Substitutions in an antibody against human COA8

The target was human cytochrome c oxidase assembly factor 8 (COA8): APERGAERRDTAPSGVSRFCPPRKSCHDWIGPPDKYSNLRPVHFYIPENESPLEQKLRKLRQETQEWNQQFWANQNLTFSKEKEEFIHSRLKTKGLGLRTESGQKATLNAEEMADFYKEFLSKNFQKHMYYNRDWYKRNFAITFFMGKVALERIWNKLKQKQKKRSN

The starting antibody Fv had a heavy chain (HC) and a light chain (LC), each numbered sequentially: VH: EVQLVESGGGLVQPGRSLRLSCAASGFTFSSYGMNWVRQAPGKGLEWVSYISSSGGSTSYADSVQGRFTISRDNGKNSLYLQMNSLRAEDTALYFCAKDSEYGDWSFDYWGQGTMVTVSS VL: QSELTQPRSVSGSPGQSVTISCTGTSSNIGAGYDVHWYQQHPGKAPKLLISDNSNRPSGVPDRFSGSKSGNTASLTISGLQAEDEADYYCQSYDSSLDAYVFGTGTDVTVL

Computed backbone of the complex, before any changes:
């Protein structure tokens, strides 16, 4: 899982307004970080003669990526929203404005913010436990099918060598 | 205990719309893809539509493409089928069906079905 | 439209074995896609009986077995019992339709 919530997109190339994957890639490739989830999408190569097993693996990887991106996008949005609400509520209780004299957003000190972090983690504990369980299940399945695909490809190579020698 | 309960079926005229719902319980709904499968009276099973666990991927049988829309609300543990431009041949008992565990994409749990009748 | 072909009906006496065939094409079973089997009693929802050609889910009696070879999958019921009287459907994936496809269904009668 990602270590951080929402982050700025400071790794994107300068001047690029939209991401456009290569038209004829022979390999999977990784795009820039998604704005909301901060995860990099994988754009999967579909070989011309994709086997049913290869298709199963690709769909499992694609759907796992979708699931992960949606989970973290939702969590990042919720975290940001609740963090701002907590800060605003505590500043109001202290009789302080939402901005400093310099115009920067007012913040709370580390001890005050610790209360927010503790509460947020406690509220979301069960949700993250189910996420972790699903993450391990999905990755075990992906690993299992990667092994099966590797064996299938070795077998196909051996069959092609036999066919060539018999010709 | 896994339960899937369909609702929203009824009698409608051709060209009209209907929205089916499927309430899920007894499993982590957001972890599994979901399907709609229909069965015309006295006929066999016909796959209608699929939606991935996140809702990011969908697919449809050719017979309903462009007319039906599958969706889900993982916060409400609910699956939906919006059926527009209904035709007589859409008359069927509509089942909601859960994908099995990862790597075995059979339909391991089914609801009781909700009947849709399209007739003038 | 692509449907997997099954016999309309199959019958047997209690204790006998019956086999239901499911024949596809080069775009589904023949391409190597897995076959699943469902049992449907009258007025009831289908129930998963066999997955991935031969896997028997928990709670399914071991008298049910499945196999696949070439374009054809088979479901065998050994030691037929009265409660096995039902409709049976096979299911696979078809790459040319980009869709799941069901068989035509088989009515199993216990004599």
């Amino acid at each position: 899982a990602p270590e951080r919530g929402a982050e700025r997109r400071d790794t994107a190339p300068s001047g690029v307004s939209r991401f456009c994957p290569p038209r004829k890639s022979c390999h999977d490739w990784i795009g820039p970080p998604d704005k909301y989830s901060n995860l990099r999408p994988v754009h999967f190569y579909i070989p011309e003669n994709e086997s049913p097993l290869e298709q199963k693996l690709r769909k499992l990887r694609q759907e796992t990526q979708e699931w992960n991106q949606q989970f973290w996008a939702n969590q990042n949005l919720t975290f940001s929203k609740e963090k701002e609400e907590f800060i605003h509520s505590r500043l109001k209780t202290k009789g302080l404005g939402l901005r400093t004299e310099s115009g920067q957003k007012a913040t709370l000190n580390a001890e005050e913010m610790a209360d927010f972090y503790k509460e947020f983690l406690s509220k979301n504990f069960q949700k993250h436990m189910y996420y972790n369980r699903d993450w391990y299940k999905r990755n075990f399945a992906i690993t299992f099918f990667m092994g099966k695909v590797a064996l299938e490809r070795i077998w196909n190579k051996l069959k092609q060598k036999q066919k060539k020698r018999s010709n | 205990e896994v339960q899937l309960v369909e609702s929203g079926g009824g009698l409608v005229q051709p060209g009209r719309s209907l929205r089916l719902s499927c309430a899920a319980s007894g499993f982590t709904f957001s972890s599994y893809g979901m399907n709609w499968v229909r069965q015309a009276p006295g006929k066999g099973l016909e796959w209608v539509s699929y939606i991935s666990s996140s809702g990011g991927s969908t697919s449809y049988a050719d017979s309903v493409q462009g007319r039906f829309t599958i969706s889900r609300d993982n916060g409400k543990n609910s699956l939906y089928l919006q059926m527009n431009s209904l035709r007589a041949e859409d008359t069927a008992l509509y089942f909601c069906a859960k994908d099995s565990e990862y790597g075995d994409w059979s339909f391991d749990y089914w609801g009781q079905g909700t009947m849709v009748t399209v007739s003038s | 439209q692509s449907e997997l072909t099954q016999p309309r009906s199959v019958s047997g006496s209690p204790g006998q074995s019956v086999t239901i065939s499911c024949t596809g094409t080069s775009s589904n079973i023949g391409a190597g896609y897995d076959v699943h089997w469902y049992q449907q009693h009258p007025g009831k929802a289908p129930k998963l009986l066999i997955s991935d050609n031969s896997n028997r889910p928990s709670g399914v009696p071991d008298r049910f077995s499945g196999s696949k070879s070439g374009n054809t999958a088979s479901l065998t019921i050994s030691g037929l019992q009265a409660e096995d009287e039902a409709d049976y459907y096979c299911q696979s994936y078809d790459s040319s339709l980009d869709a799941y496809v069901f068989g035509t269904g088989t009515d199993v009668t216990v004599l």

Nothing was measured in the laboratory, and all structures and effects on binding were a model's predictions.

The first mutant changed the third HC loop: S to T at position 100, Y to W at 102 and D to S at 104. By the model, it was about as likely to bind as the start, which remained the working design. HC Y102 had rested against target L60, K137 and R138 and hydrogen-bonded to R138, whereas the larger tryptophan only brushed target A141 and F145. HC T100 made no lasting contact, and HC S104 grazed target K56. A new hydrogen bond from HC N74 to target Q70 may have offset the losses.

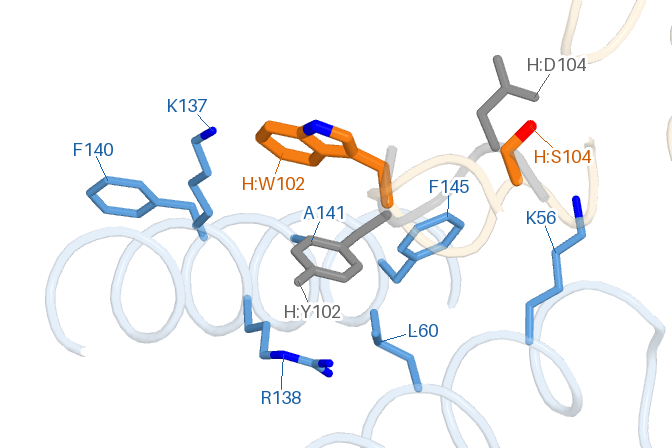
HC Y to W at 102 and D to S at 104, old side chains gray and new orange, with target residues including K56, L60, K137 and R138 in blue. Each close-up shows one of several predicted models, with close polar atoms joined by dashes; some don't hold up in repeat predictions, and the text doesn't count them.

The second mutant combined S to T at HC position 100 and D to S at HC 104 with G to D at LC 32. Its predicted chance of binding was essentially unchanged. Like the glycine, LC D32 merely skimmed target P52, which offered no partner for its charge. HC S54 lost its backbone hydrogen bond to target Q70.

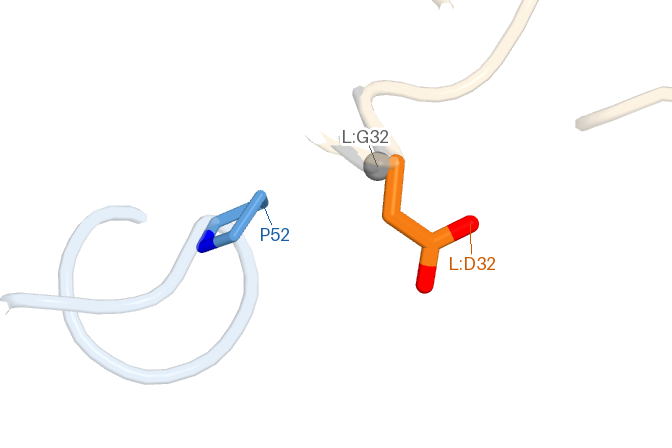
LC G to D at 32, beside target P52.

Next came E to D at HC position 101, Y to F at LC 33 and D to E at LC 34. This mutant was far less likely to bind, by the model. HC E101 and LC D34 had formed salt bridges with target K137 and K56, respectively, and LC Y33 had hydrogen-bonded to target Q55. The mutant could not be placed reliably. Altering both acids' reach while removing a hydroxyl plausibly disrupted these pairings, though no single substitution could be blamed.

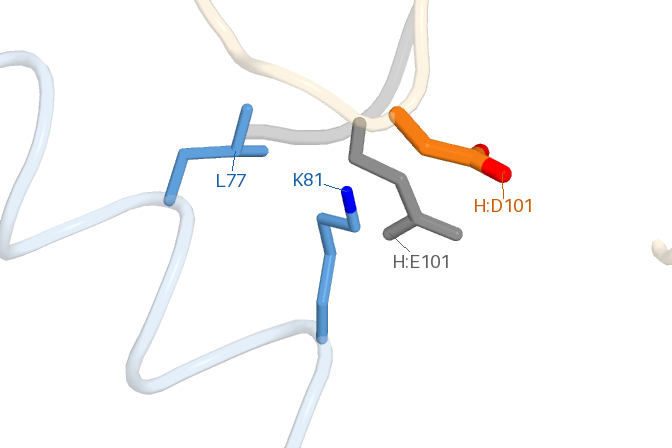
HC E to D at 101, with the old binder overlaid on the new pose, near target L77 and K81.

The fourth mutant carried S to T at HC positions 53 and 100, with D to S at HC 104. The model judged it less likely to bind. In the second loop, HC S53 had hydrogen-bonded to target R138, but threonine made only glancing contacts. Hydrogen bonds from HC S54, S57 and Y102 also disappeared, suggesting that the added methyl group disturbed a closely fitted polar network.

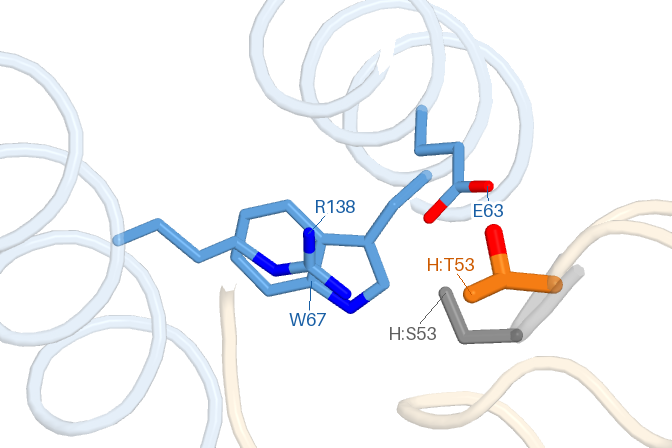
HC S to T at 53, with target E63, W67 and R138.

The fifth mutant joined Y to W at HC position 50 to S to T at HC 100 and D to S at HC 104. It was slightly more likely to bind, by the model, and became the working design. HC W50 still lay against target E63, although the tyrosine's hydrogen bond was gone. The broader ring may have suited that surface, but its effect was not separated from the other substitutions.

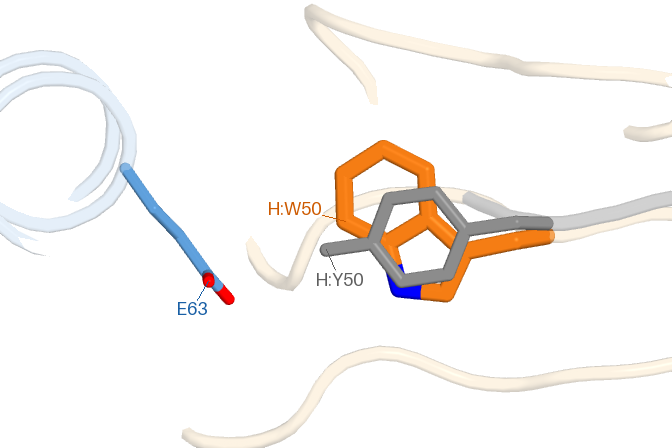
HC Y to W at 50, beside target E63.

From there, W to Y at HC position 50 was paired with S to W at HC 53. Predicted binding became far less likely, and no dependable pose emerged. Since tyrosine at 50 had served in the starting design, the likelier cause was a bulky indole replacing the small serine that bonded to target R138.

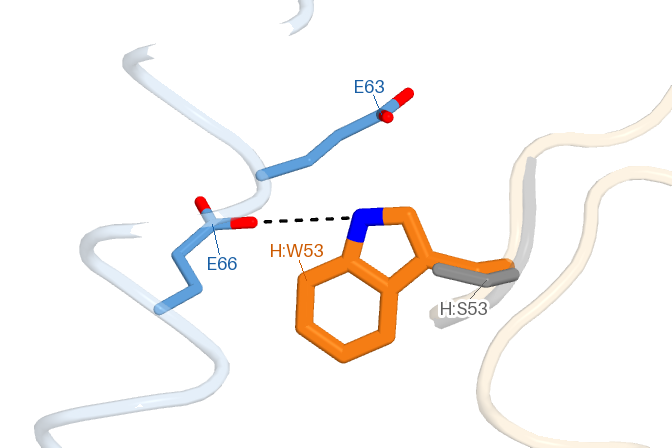
HC S to W at 53, with the old binder overlaid on the new pose, near target E63 and E66.

The seventh mutant had W to Y at HC position 50 and S to H at HC 53. It too was far less likely to bind, by the model. HC Y50 regained its hydrogen bond to target E63, and HC H53 leaned on target E63 and W67. However, target R138 lost its bonds to HC positions 53 and 102, and target E66 lost its bond to HC S57. New packing apparently could not replace that network.

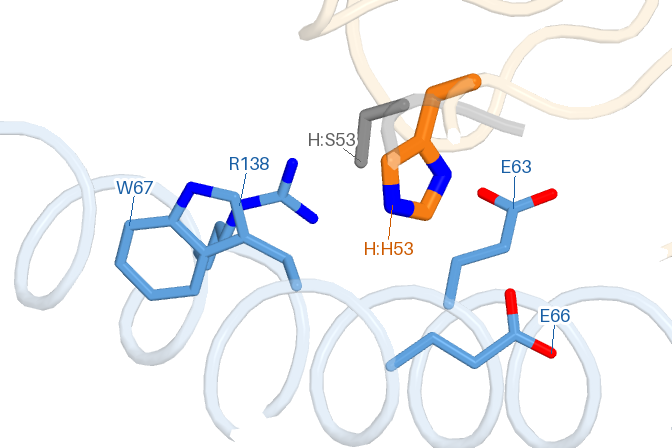
HC S to H at 53, with target E63, E66, W67 and R138.

The eighth mutant made three HC substitutions: S to E at position 59, Y to F at 102 and S to G at 106. The model found it more likely to bind, and all three were carried forward. HC F102 stayed against target K137 and R138, whose long aliphatic stems can support an aromatic ring, but gave up the R138 hydrogen bond and the L60 contact. HC positions 59 and 106 had no stable contacts before or after. HC N74 gained a bond to target Q70, while LC Y93 lost one to target Q55. These exchanges did not clearly explain the gain.

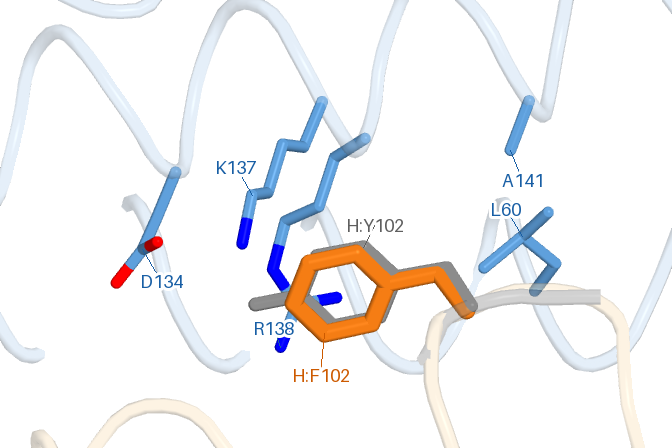
HC Y to F at 102, with target L60, D134, K137, R138 and A141.

Then came S to Q at HC position 31, W to Y at HC 105 and D to W at LC 52. Binding was far less likely, according to the model. HC S31 had hydrogen-bonded to target D134 and R138, HC W105 had covered target Q55, K56 and K59, and LC D52 had lightly touched K56. With no trustworthy pose, crowding, reduced aromatic cover and loss of an acid near lysine all remained possible causes.

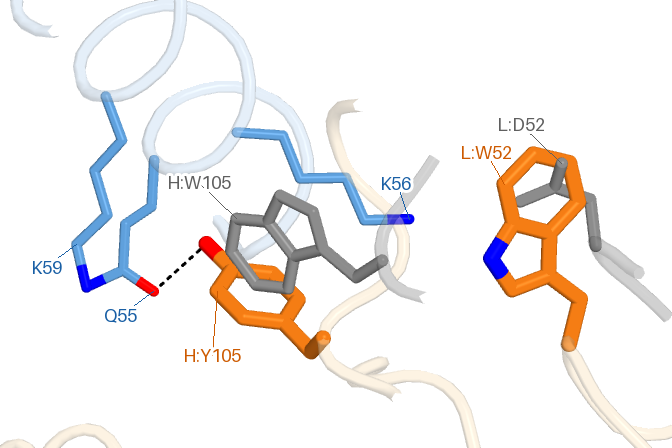
HC W to Y at 105 and LC D to W at 52, with target Q55, K56 and K59.

The tenth mutant, A to G at LC position 99, was about as likely to bind as the working design, by the model, and was not kept. Neither residue engaged the target from this third-loop site, although HC S31 gained a hydrogen bond to target W67.

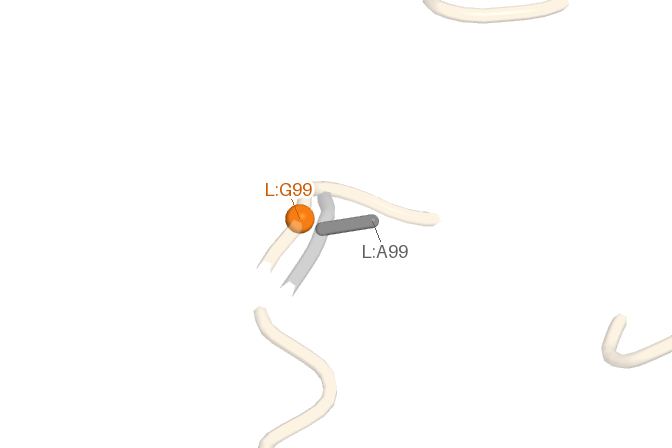
LC A to G at 99, with no target residue close enough to draw.

Another mutant combined W to Y at HC position 50, G to E at LC 30 and Y to H at LC 100. The predicted likelihood of binding hardly moved, so the working design stood. HC Y50 bonded to target E63, where W50 had by then lacked a persistent contact, but HC S52 and S57 lost their bonds to target E66, perhaps cancelling the benefit. Neither LC position held on to the target.

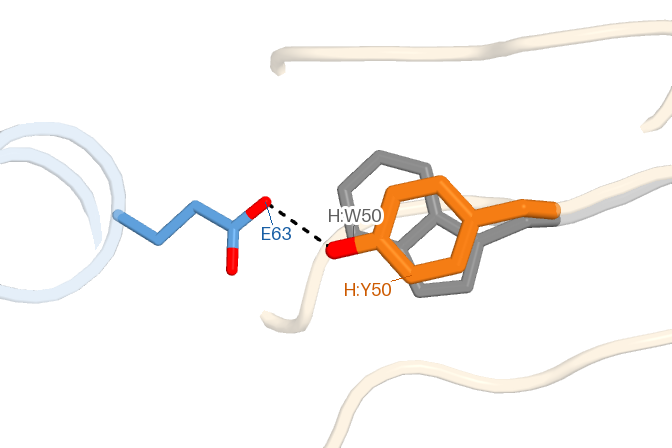
HC W to Y at 50, beside target E63.

The twelfth mutant, T to Y at HC position 100, was slightly more likely to bind, by the model, and became the working design. Neither side chain made lasting target contact. HC F102 extended its packing to target D134, while HC E101 lost its salt bridge to target K137, so the tyrosine may have acted indirectly through the loop's shape.

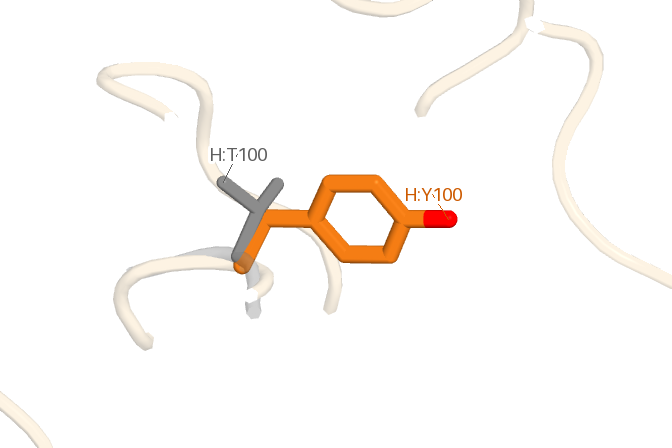
HC T to Y at 100, with no target residue close enough to draw.

The thirteenth mutant carried S to D at HC position 31, F to D at HC 102 and A to M at LC 31. The model rated it less likely to bind and placed it differently. HC D31 and D102 lay by target K24, away from D134 and R138, and LC M31 met target Q65 and E66. Putting two acids near target D134 while removing an aromatic ring may have disfavored the original site.

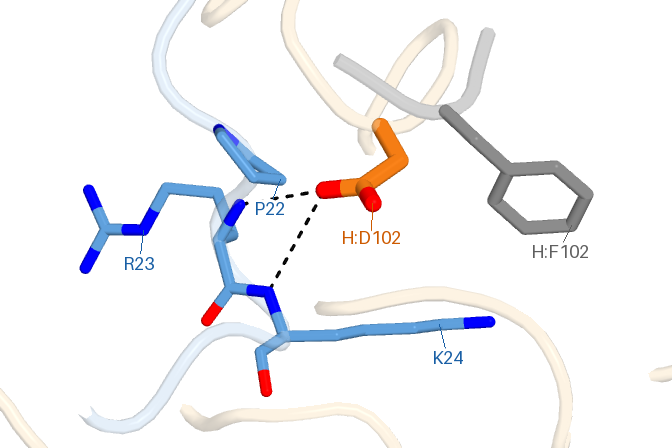
HC F to D at 102, with the old binder overlaid on the new pose, near target P22, R23 and K24.

The fourteenth mutant had W to Y at HC position 50, G to S at HC 106 and A to G at LC 99. Its modelled chance of binding stayed about level, and it was set aside. HC Y50 traded packing for a hydrogen bond to target E63, while the other two sites remained without steady contacts. LC Y93 gained bonds to target Q55 and K59, but HC S52 and S57 again lost theirs to target E66.

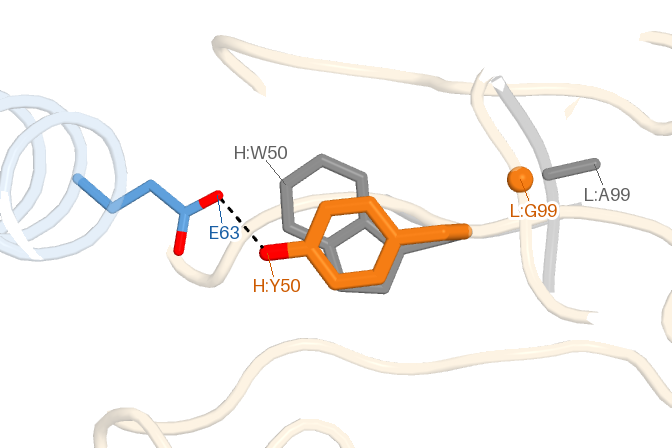
HC W to Y at 50 and LC A to G at 99, with target E63.

The best design overall was the twelfth mutant: VH: EVQLVESGGGLVQPGRSLRLSCAASGFTFSSYGMNWVRQAPGKGLEWVSWISSSGGSTEYADSVQGRFTISRDNGKNSLYLQMNSLRAEDTALYFCAKDYEFGSWGFDYWGQGTMVTVSS VL: QSELTQPRSVSGSPGQSVTISCTGTSSNIGAGYDVHWYQQHPGKAPKLLISDNSNRPSGVPDRFSGSKSGNTASLTISGLQAEDEADYYCQSYDSSLDAYVFGTGTDVTVL

It differed from the start by HC W50, E59, Y100, F102, S104 and G106, and was far more likely to bind, by the model.

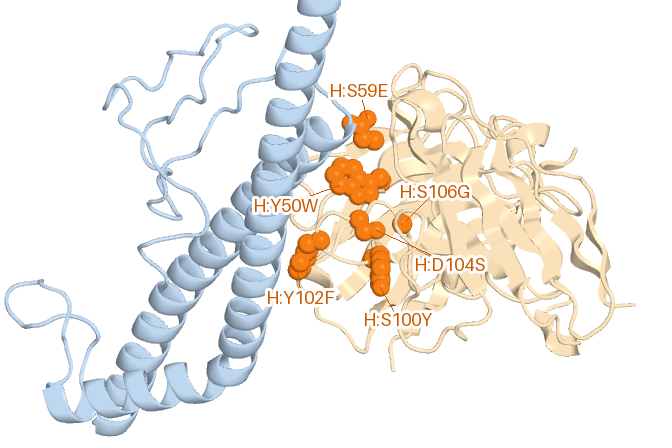
The final complex, target pale blue and binder pale orange, with substituted side chains as orange spheres.

Against this helical surface, the predictions favored small hydroxyl side chains for the polar network: HC T28, S31 and S53 facing target R133, D134 and R138, and HC S52, S54 and S57 around target E66, with framework HC N74 reaching target Q70. They favored aromatic rings for packing: HC W50 on target E63, HC F102 on target D134, K137 and R138, HC W105 on target Q55, K56 and K59, and LC Y33 on target P52 and Q55. The acids LC D34 and D52 paired with target K56, which also bonded to the HC G103 backbone. The predictions disfavored every mutant that enlarged HC S53, the one that put acids at HC 31 and 102, and those that altered the acids and rings around target Q55 and K56 together, even conservatively.